# Binder substitutions against the catalytic subunit of molybdopterin synthase

The target was the molybdopterin synthase catalytic subunit from Dothideomycetes.

Target sequence: MVLKDENIYVELTHDHLDTMTAINRVKSPKAGAVVLFAGTTRDTFDGKPVKQLEYTSYTILALAQLKRIANEMKKKHDLTAITLVHRLGVVPVGEESILIAVSAPHRQAAWRGGEEALEECKKRTEIWKLEEFEGEEGGVWRANRDGQAGVRIA

Starting binder sequence: GRLTLEFKVGGEEYEFTLPTSDDDEIVEEAAENLINYFDKIEPLSKEQREERKEIVKKFLKQESLDDEELKKLADFFTNIMKKFIEQANNQ

Computed backbone of the complex, before any changes:
């Protein structure tokens, strides 16, 4: 799922993340610096598989949250472009779970904007918590398929 | 400007492109059209229409949404996506 406008691109996907694609999205004749952060899965954390409908309320909120962070960081740091991509589901060890690419006229804004974008994403959009929205006994349920116990509306 | 949302339902790819502008008339028309579309899928009360329309207008003007507004916007789009996902799963 992608939400984008001019110079802002945010994505949640089950697909492999492509670092060069993220870099190329933020390149501009007006930008003298590009910063990429690639978060990779370490052998010390076992990401939980997420059995959810592809476009649950939590997924859309997470995407909108990424867009808001991207807007804020672009404005605050005067970035030329910003790309935030987060991978859903189980991410194998050594593969990318998140890409953050930013561009700016000069290196300092790119470094500071990229760093703060990462910190805001970690703080505000913890994607691995999708199952926490769905309490087994009573909340919104969506992680386990059951025809009668499926996604609750509202 | 243009805002694009891309998504999949039942293996089919969809995209919505919405105008973004600081022109109130453009934003009002776009928000009304979007609300009318959603109303056909899931009927809205008079109060819900006005509230959602204002949030959508802020979004299309690229104004900052607070946490409550963002949640309401996400819930609004989620209801539409649930309908598409439900249809794709039912055959």
């Amino acid at each position: 799922m992608v939400l984008k406008d001019e110079n802002i691109y945010v994505e949640l996907t089950h697909d492999h993340l492509d670092t060069m694609t993220a870099i190329n999205r933020v390149k501009s004749p007006k930008a003298g610096a590009v910063v990429l952060f690639a978060g990779t899965t370490r052998d010390t954390f076992d990401g939980k598989p997420v059995k959810q409908l592809e476009y649950t309320s939590y997924t859309i909120l997470a995407l909108a949250q990424l867009k808001r962070i991207a807007n804020e960081m672009k404005k605050k740091h005067d970035l030329t472009a910003i790309t935030l991509v987060h991978r859903l589901g189980v991410v194998p060890v050594g593969e990318e779970s998140i890409l953050i690419a930013v561009s700016a006229p000069h290196r300092q804004a790119a470094w500071r904007g990229g760093e703060e974008a990462l910190e805001e994403c970690k703080k505000r959009t913890e994607i691995w918590k999708l199952e926490e929205f769905e309490g087994e006994e009573g909340g919104v349920w969506r992680a386990n398929r059951d025809g009668q116990a499926g996604v609750r509306i509202a | 400007g243009r805002l694009t949302l891309e998504f999949k339902v039942g293996g089919e790819e969809y995209e919505f492109t919405l105008p973004t502008s600081d022109d109130d008339e453009i934003v009002e028309e776009a928000a009304e059209n979007l609300i009318n579309y959603f109303d056909k899928i899931e009927p809205l009360s008079k109060e819900q229409r006005e509230e959602r329309k204002e949030i959508v207008k802020k979004f299309l003007k690229q104004e900052s949404l607070d946490d409550e507004e963002l949640k309401k916007l996400a819930d609004f789009f989620t209801n539409i996506m649930k309908k598409f996902i439900e249809q794709a799963n039912n055959q």

All structures and binding effects described here were predicted by computation, not measured.

## Candidate 1

L to A at binder position 70, with K to E at 82, made for a much worse predicted binder than the starting design. L70, in the binder's third helix, had rested against target L61, A64 and Q65, whereas K82 had no consistent partner. Alanine's short reach may have left that patch uncovered.

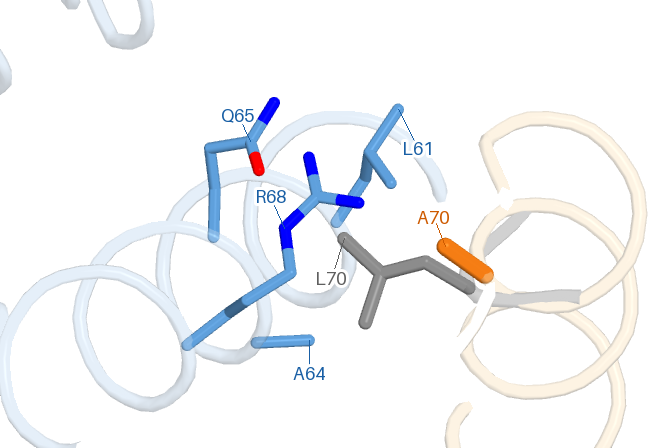
L to A at 70, overlaid on the earlier pose near target L61, A64, Q65 and R68, with the old side chain gray, the new orange and target residues blue. Each close-up shows one of several predicted models, with close polar atoms joined by dashes; a bond that most other predictions lack is treated as absent in the text.

## Candidate 2

The binder next received L to I at position 5, F to K at 59 and I to L at 85, and predicted binding worsened sharply. L5, on the first strand, had lain against target M1 and L3, and F59 had grazed target L3; I85 lacked a regular contact. Altered branching or a charge beside these nonpolar residues could have spoiled the fit.

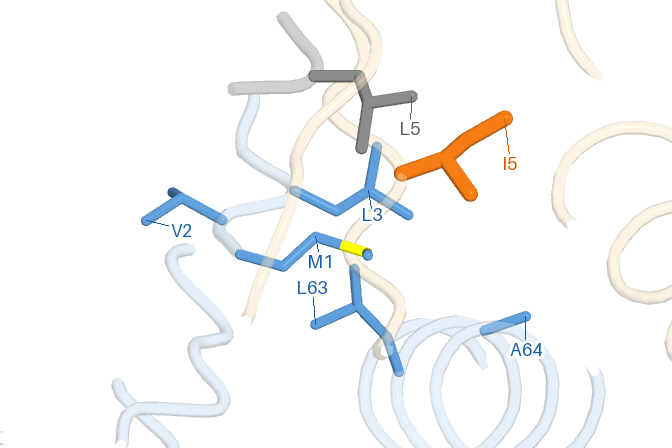
L to I at 5, overlaid on the earlier pose near target M1, V2 and L3.

## Candidate 3

With E to M at position 6, F to V at 7 and K to H at 8, binding was expected to be far weaker than the running best's. Binder E6 had formed a backbone hydrogen bond with target V2 and a salt bridge with target K4, which methionine cannot supply. Valine also shortened a side chain that had brushed target M1.

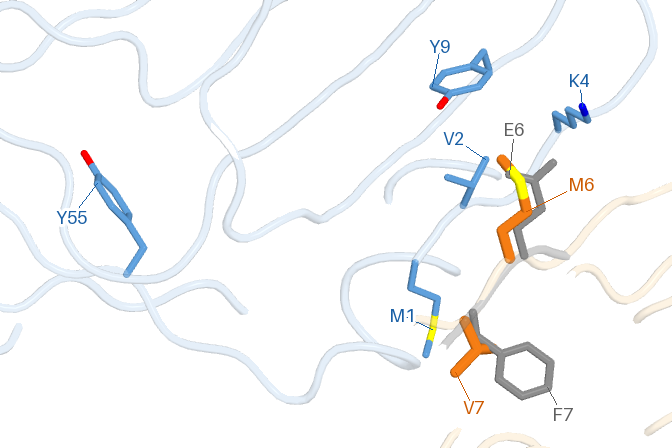
E to M at 6 and F to V at 7, with target M1, V2 and K4.

## Candidate 4

The candidate with L to R at position 65, M to A at 81 and K to E at 82 looked much worse in prediction than the running best. Binder M81 had covered target I60, so truncation plausibly cost nonpolar contact. Binder L65 had bonded to target R68 through its backbone, which arginine could also do, though at the risk of charge repulsion.

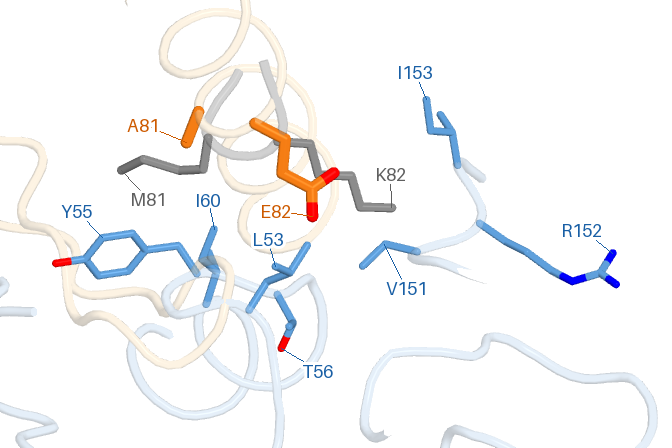
M to A at 81 and K to E at 82, overlaid on the earlier pose near target Y55, T56 and I60.

## Candidate 5

For L to F at position 5, K to Q at 8 and K to N at 82, the predicted verdict was greatly worsened binding. Neither binder lysine had held a steady contact. Suspicion therefore fell on the ring at 5, perhaps too bulky for leucine's place against target M1 and L3.

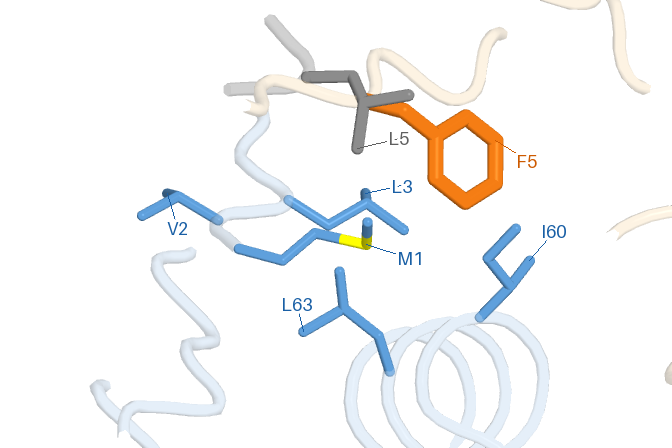
L to F at 5, with target M1, V2 and L3.

## Candidate 6

With L to E at position 3 and E to Y at 6, the modelled binder appeared to bind far less tightly. Binder L3 had met target L3, leucine against leucine. Glutamate offered that nonpolar partner a charge, while tyrosine removed the charge facing target K4; either mismatch could have mattered.

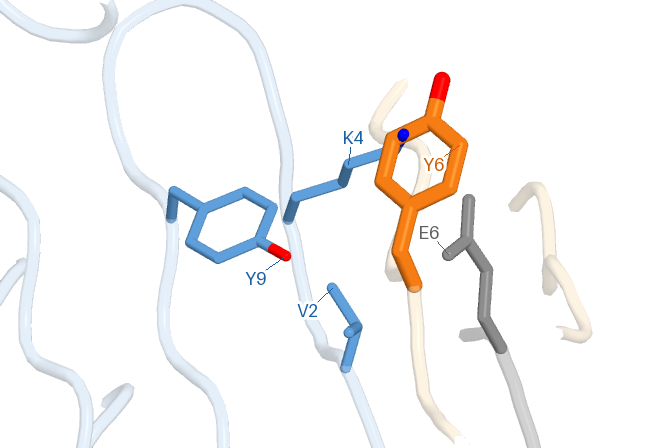
E to Y at 6, overlaid on the earlier pose near target V2, K4 and Y9.

## Candidate 7

L to A at position 5, K to F at 8 and F to Y at 77 made for a far poorer predicted binder. Alanine probably could not span target M1 and L3, and tyrosine added a hydroxyl to a ring that had skimmed target I60. Together with the earlier candidates, this suggested that shape mattered at binder position 5.

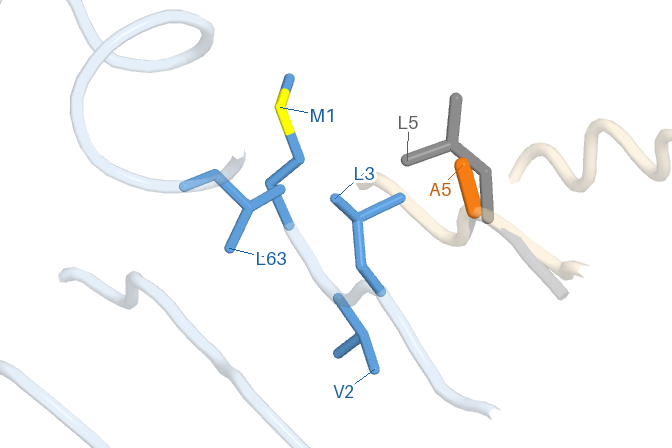
L to A at 5, with target M1, V2, L3 and L63.

## Candidate 8

The substitutions here were L to N at position 3, E to R at 6 and Q to H at 62, and computed binding fell steeply. Asparagine offered target L3 a polar partner, and arginine set like charge beside target K4. Binder Q62, in a loop, had hydrogen-bonded to target D5, but its part could not be separated.

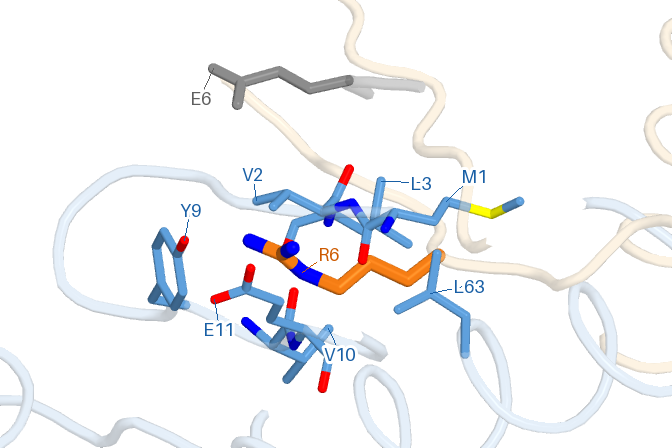
E to R at 6, overlaid on the earlier pose near target V2, L3 and Y9.

## Candidate 9

With S to R at position 64, A to E at 74 and N to G at 89, expected binding was much weaker than the running best's. Binder A74 had sat against target I60 and L61, where a larger, charged side chain would probably fit badly. Binder S64 had only grazed target E72, and N89 had no lasting contact.

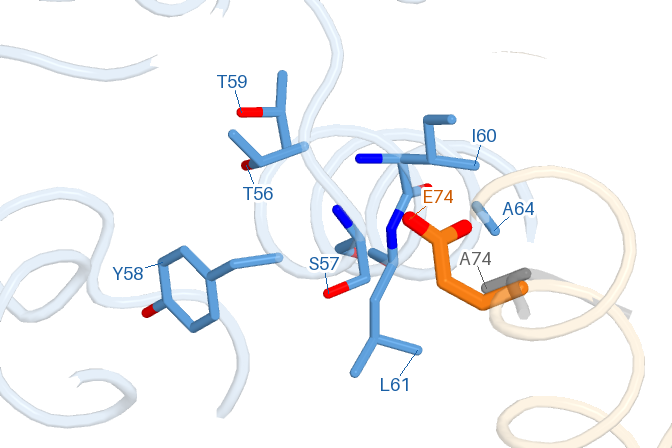
A to E at 74, overlaid on the earlier pose near target I60, L61 and A64.

## Candidate 10

The candidate with E to Y at position 6 and F to Y at 77 looked like a much worse binder in the model. It gave up the acid paired with target K4 and brought a hydroxyl near target I60. Both substitutions had appeared before, but never alone, so their effects remained entangled.

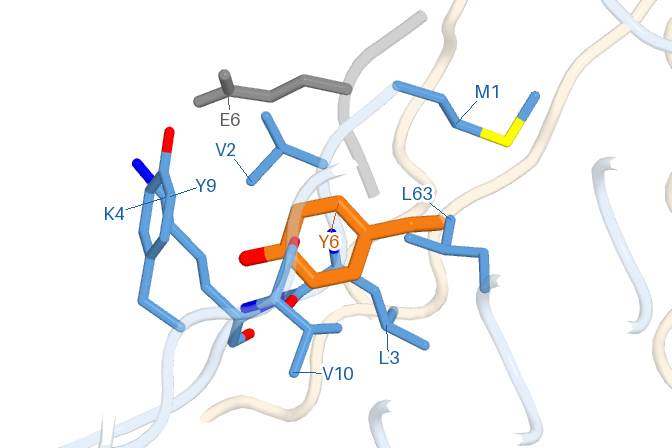
E to Y at 6, overlaid on the earlier pose near target V2, K4 and Y9.

## Candidate 11

For L to Q at position 3, L to W at 65 and L to Q at 70, the computed verdict was severely worsened binding. The glutamines put polar amides where binder leucines had met target L3 and L61, probably a poor exchange. Tryptophan may also have crowded the loop that bonded to target R68.

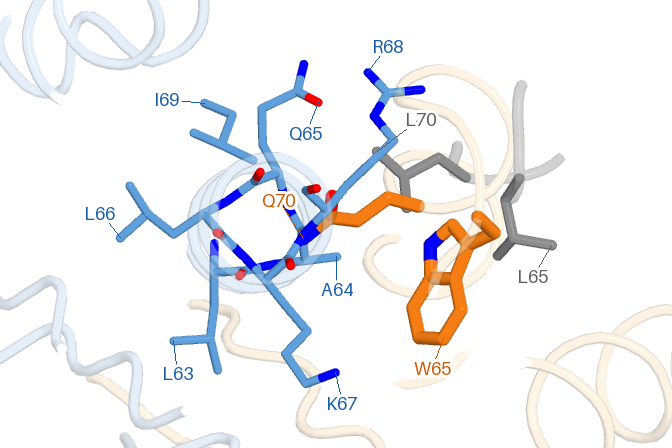
L to Q at 70 and L to W at 65, overlaid on the earlier pose near target A64, Q65 and R68.

## Candidate 12

With F to Y at position 7 and I to Y at 85, the binder was predicted to bind far less tightly. Binder F7 had only brushed target M1, and I85 had no steady partner, so the contacts did not explain the loss. Like every candidate so far, this one could not be placed reliably on the target, and the starting design remained the running best.

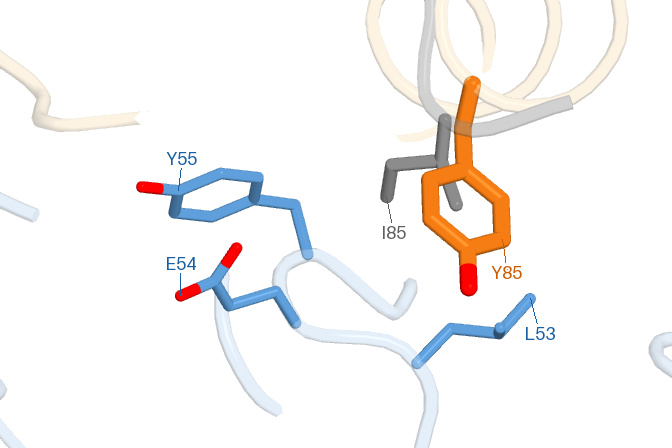
I to Y at 85, overlaid on the earlier pose near target L53, E54 and Y55.

## Candidate 13

T to S at position 17, T to A at 78 and Q to E at 87 made for a better predicted binder, which became the running best. Binder T78 had contacted target S57 and I60; alanine kept only S57, and binder L70 lost touch with target L61. Positions 17 and 87 had no regular contact before or after. A smaller, helix-favoring residue at 78 may have helped, but the contacts did not account for the gain.

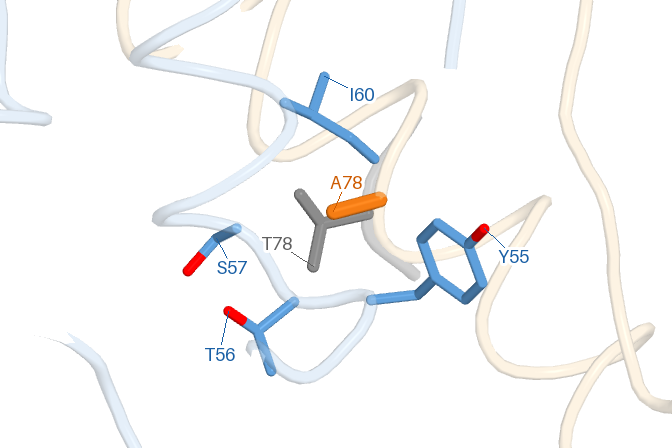
T to A at 78, with target Y55, T56, S57 and I60.

## Candidate 14

The new running best received E to A at position 6 and D to Y at 66, and predicted binding worsened drastically. Alanine could not form the salt bridge to target K4, and binder D66 had lightly touched target R68. Removing acids beside these basic residues plausibly hurt. No dependable complex emerged, and the substitutions were dropped.

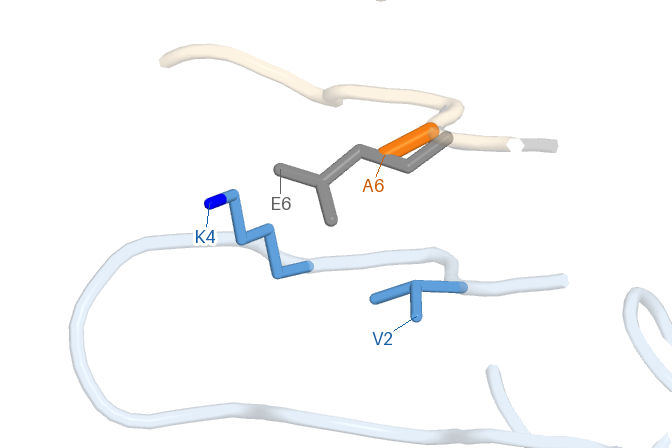
E to A at 6, with target V2 and K4.

## Candidate 15

With L to R at position 3 and E to D at 6, binding was expected to be far weaker than the running best's. Aspartate kept the charge but may have fallen short of target K4. Arginine opposite target L3 could equally explain the uncertain docking. Neither substitution was kept.

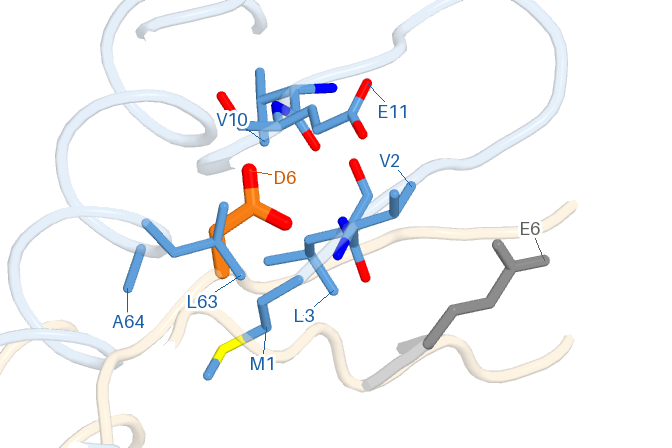
E to D at 6, overlaid on the earlier pose near target M1, V2 and L3.

## Candidate 16

The candidate with F to L at position 38 and Q to G at 62 looked better in prediction than the running best, and replaced it. Position 38, in the first helix, had no steady target contact either way. Glycine surrendered the hydrogen bond to target D5 and merely grazed target N71, but binder F59 settled against target L3 and binder S64 gained a hydrogen bond to target E72. A more flexible loop might have allowed this, as might repacking around position 38.

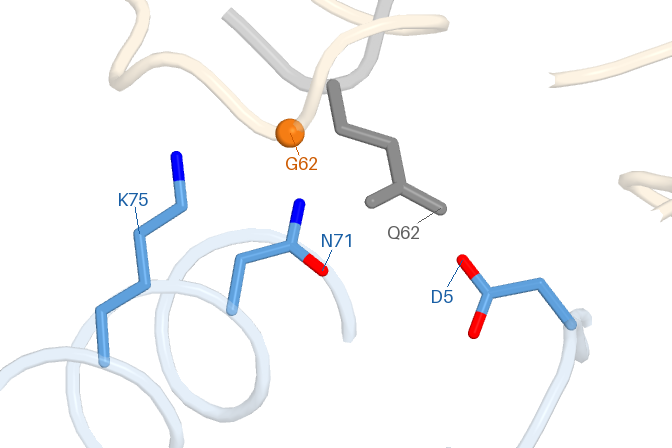
Q to G at 62, with target D5, N71 and K75.

## Candidate 17

For L to M at position 3, L to P at 5 and L to F at 70, the predicted verdict was greatly worsened binding, with no reliable placement. Proline lacks a backbone NH and probably distorted the strand lying along target M1 and L3. Methionine stayed nonpolar, while phenylalanine may have crowded target A64, Q65 and R68, the neighbors of binder L70. All were discarded.

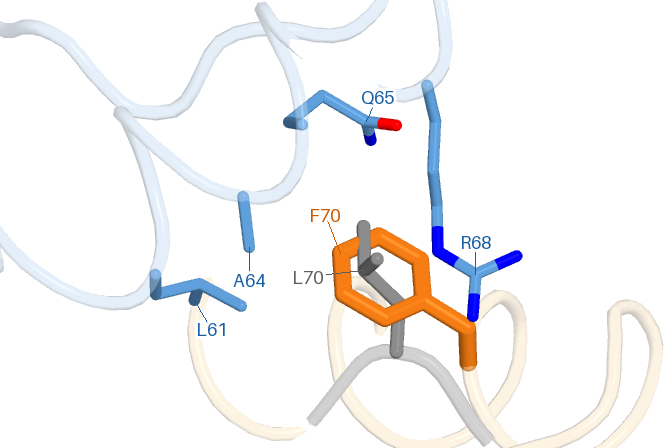
L to F at 70, with target L61, A64, Q65 and R68.

## What the predictions favored

The overall best was candidate 16, carrying T to S at 17, F to L at 38, Q to G at 62, T to A at 78 and Q to E at 87. Its interface was confidently modelled, and its predicted binding was far better than the starting design's.

Final binder sequence: GRLTLEFKVGGEEYEFSLPTSDDDEIVEEAAENLINYLDKIEPLSKEQREERKEIVKKFLKGESLDDEELKKLADFFANIMKKFIEEANNQ

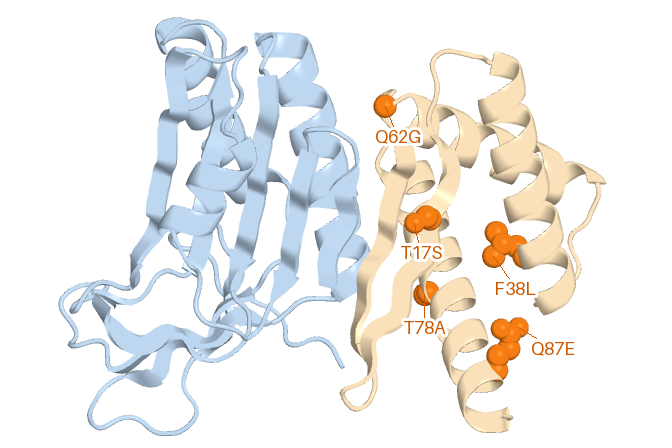
The final complex, with the target pale blue, the binder pale orange and side chains differing from the start as orange spheres.

Because substitutions always came in groups, the preferences at single positions were inferences. The predictions favored an intact first strand, with binder T4 and E6 bonded backbone to backbone with target K4 and V2. They favored glutamate at 6 for target K4, leucines at 3 and 5 for target M1 and L3, and further nonpolar cover there from binder F7, F59 and M81.

Along the target's helix, they favored leucine at binder position 70 against target A64, Q65 and R68, a small alanine at 74 against target I60 and L61, and phenylalanine at 77 against I60. Target R68 was held by binder D67 and the backbone of binder L65, and target E72 by binder S64. The hydrogen bond to target D5 was dispensable.

The predictions argued against polar or charged residues at binder positions 3, 70 and 74, reshaping the leucines at 5 and 70, replacing E6, and putting proline in the pairing strand.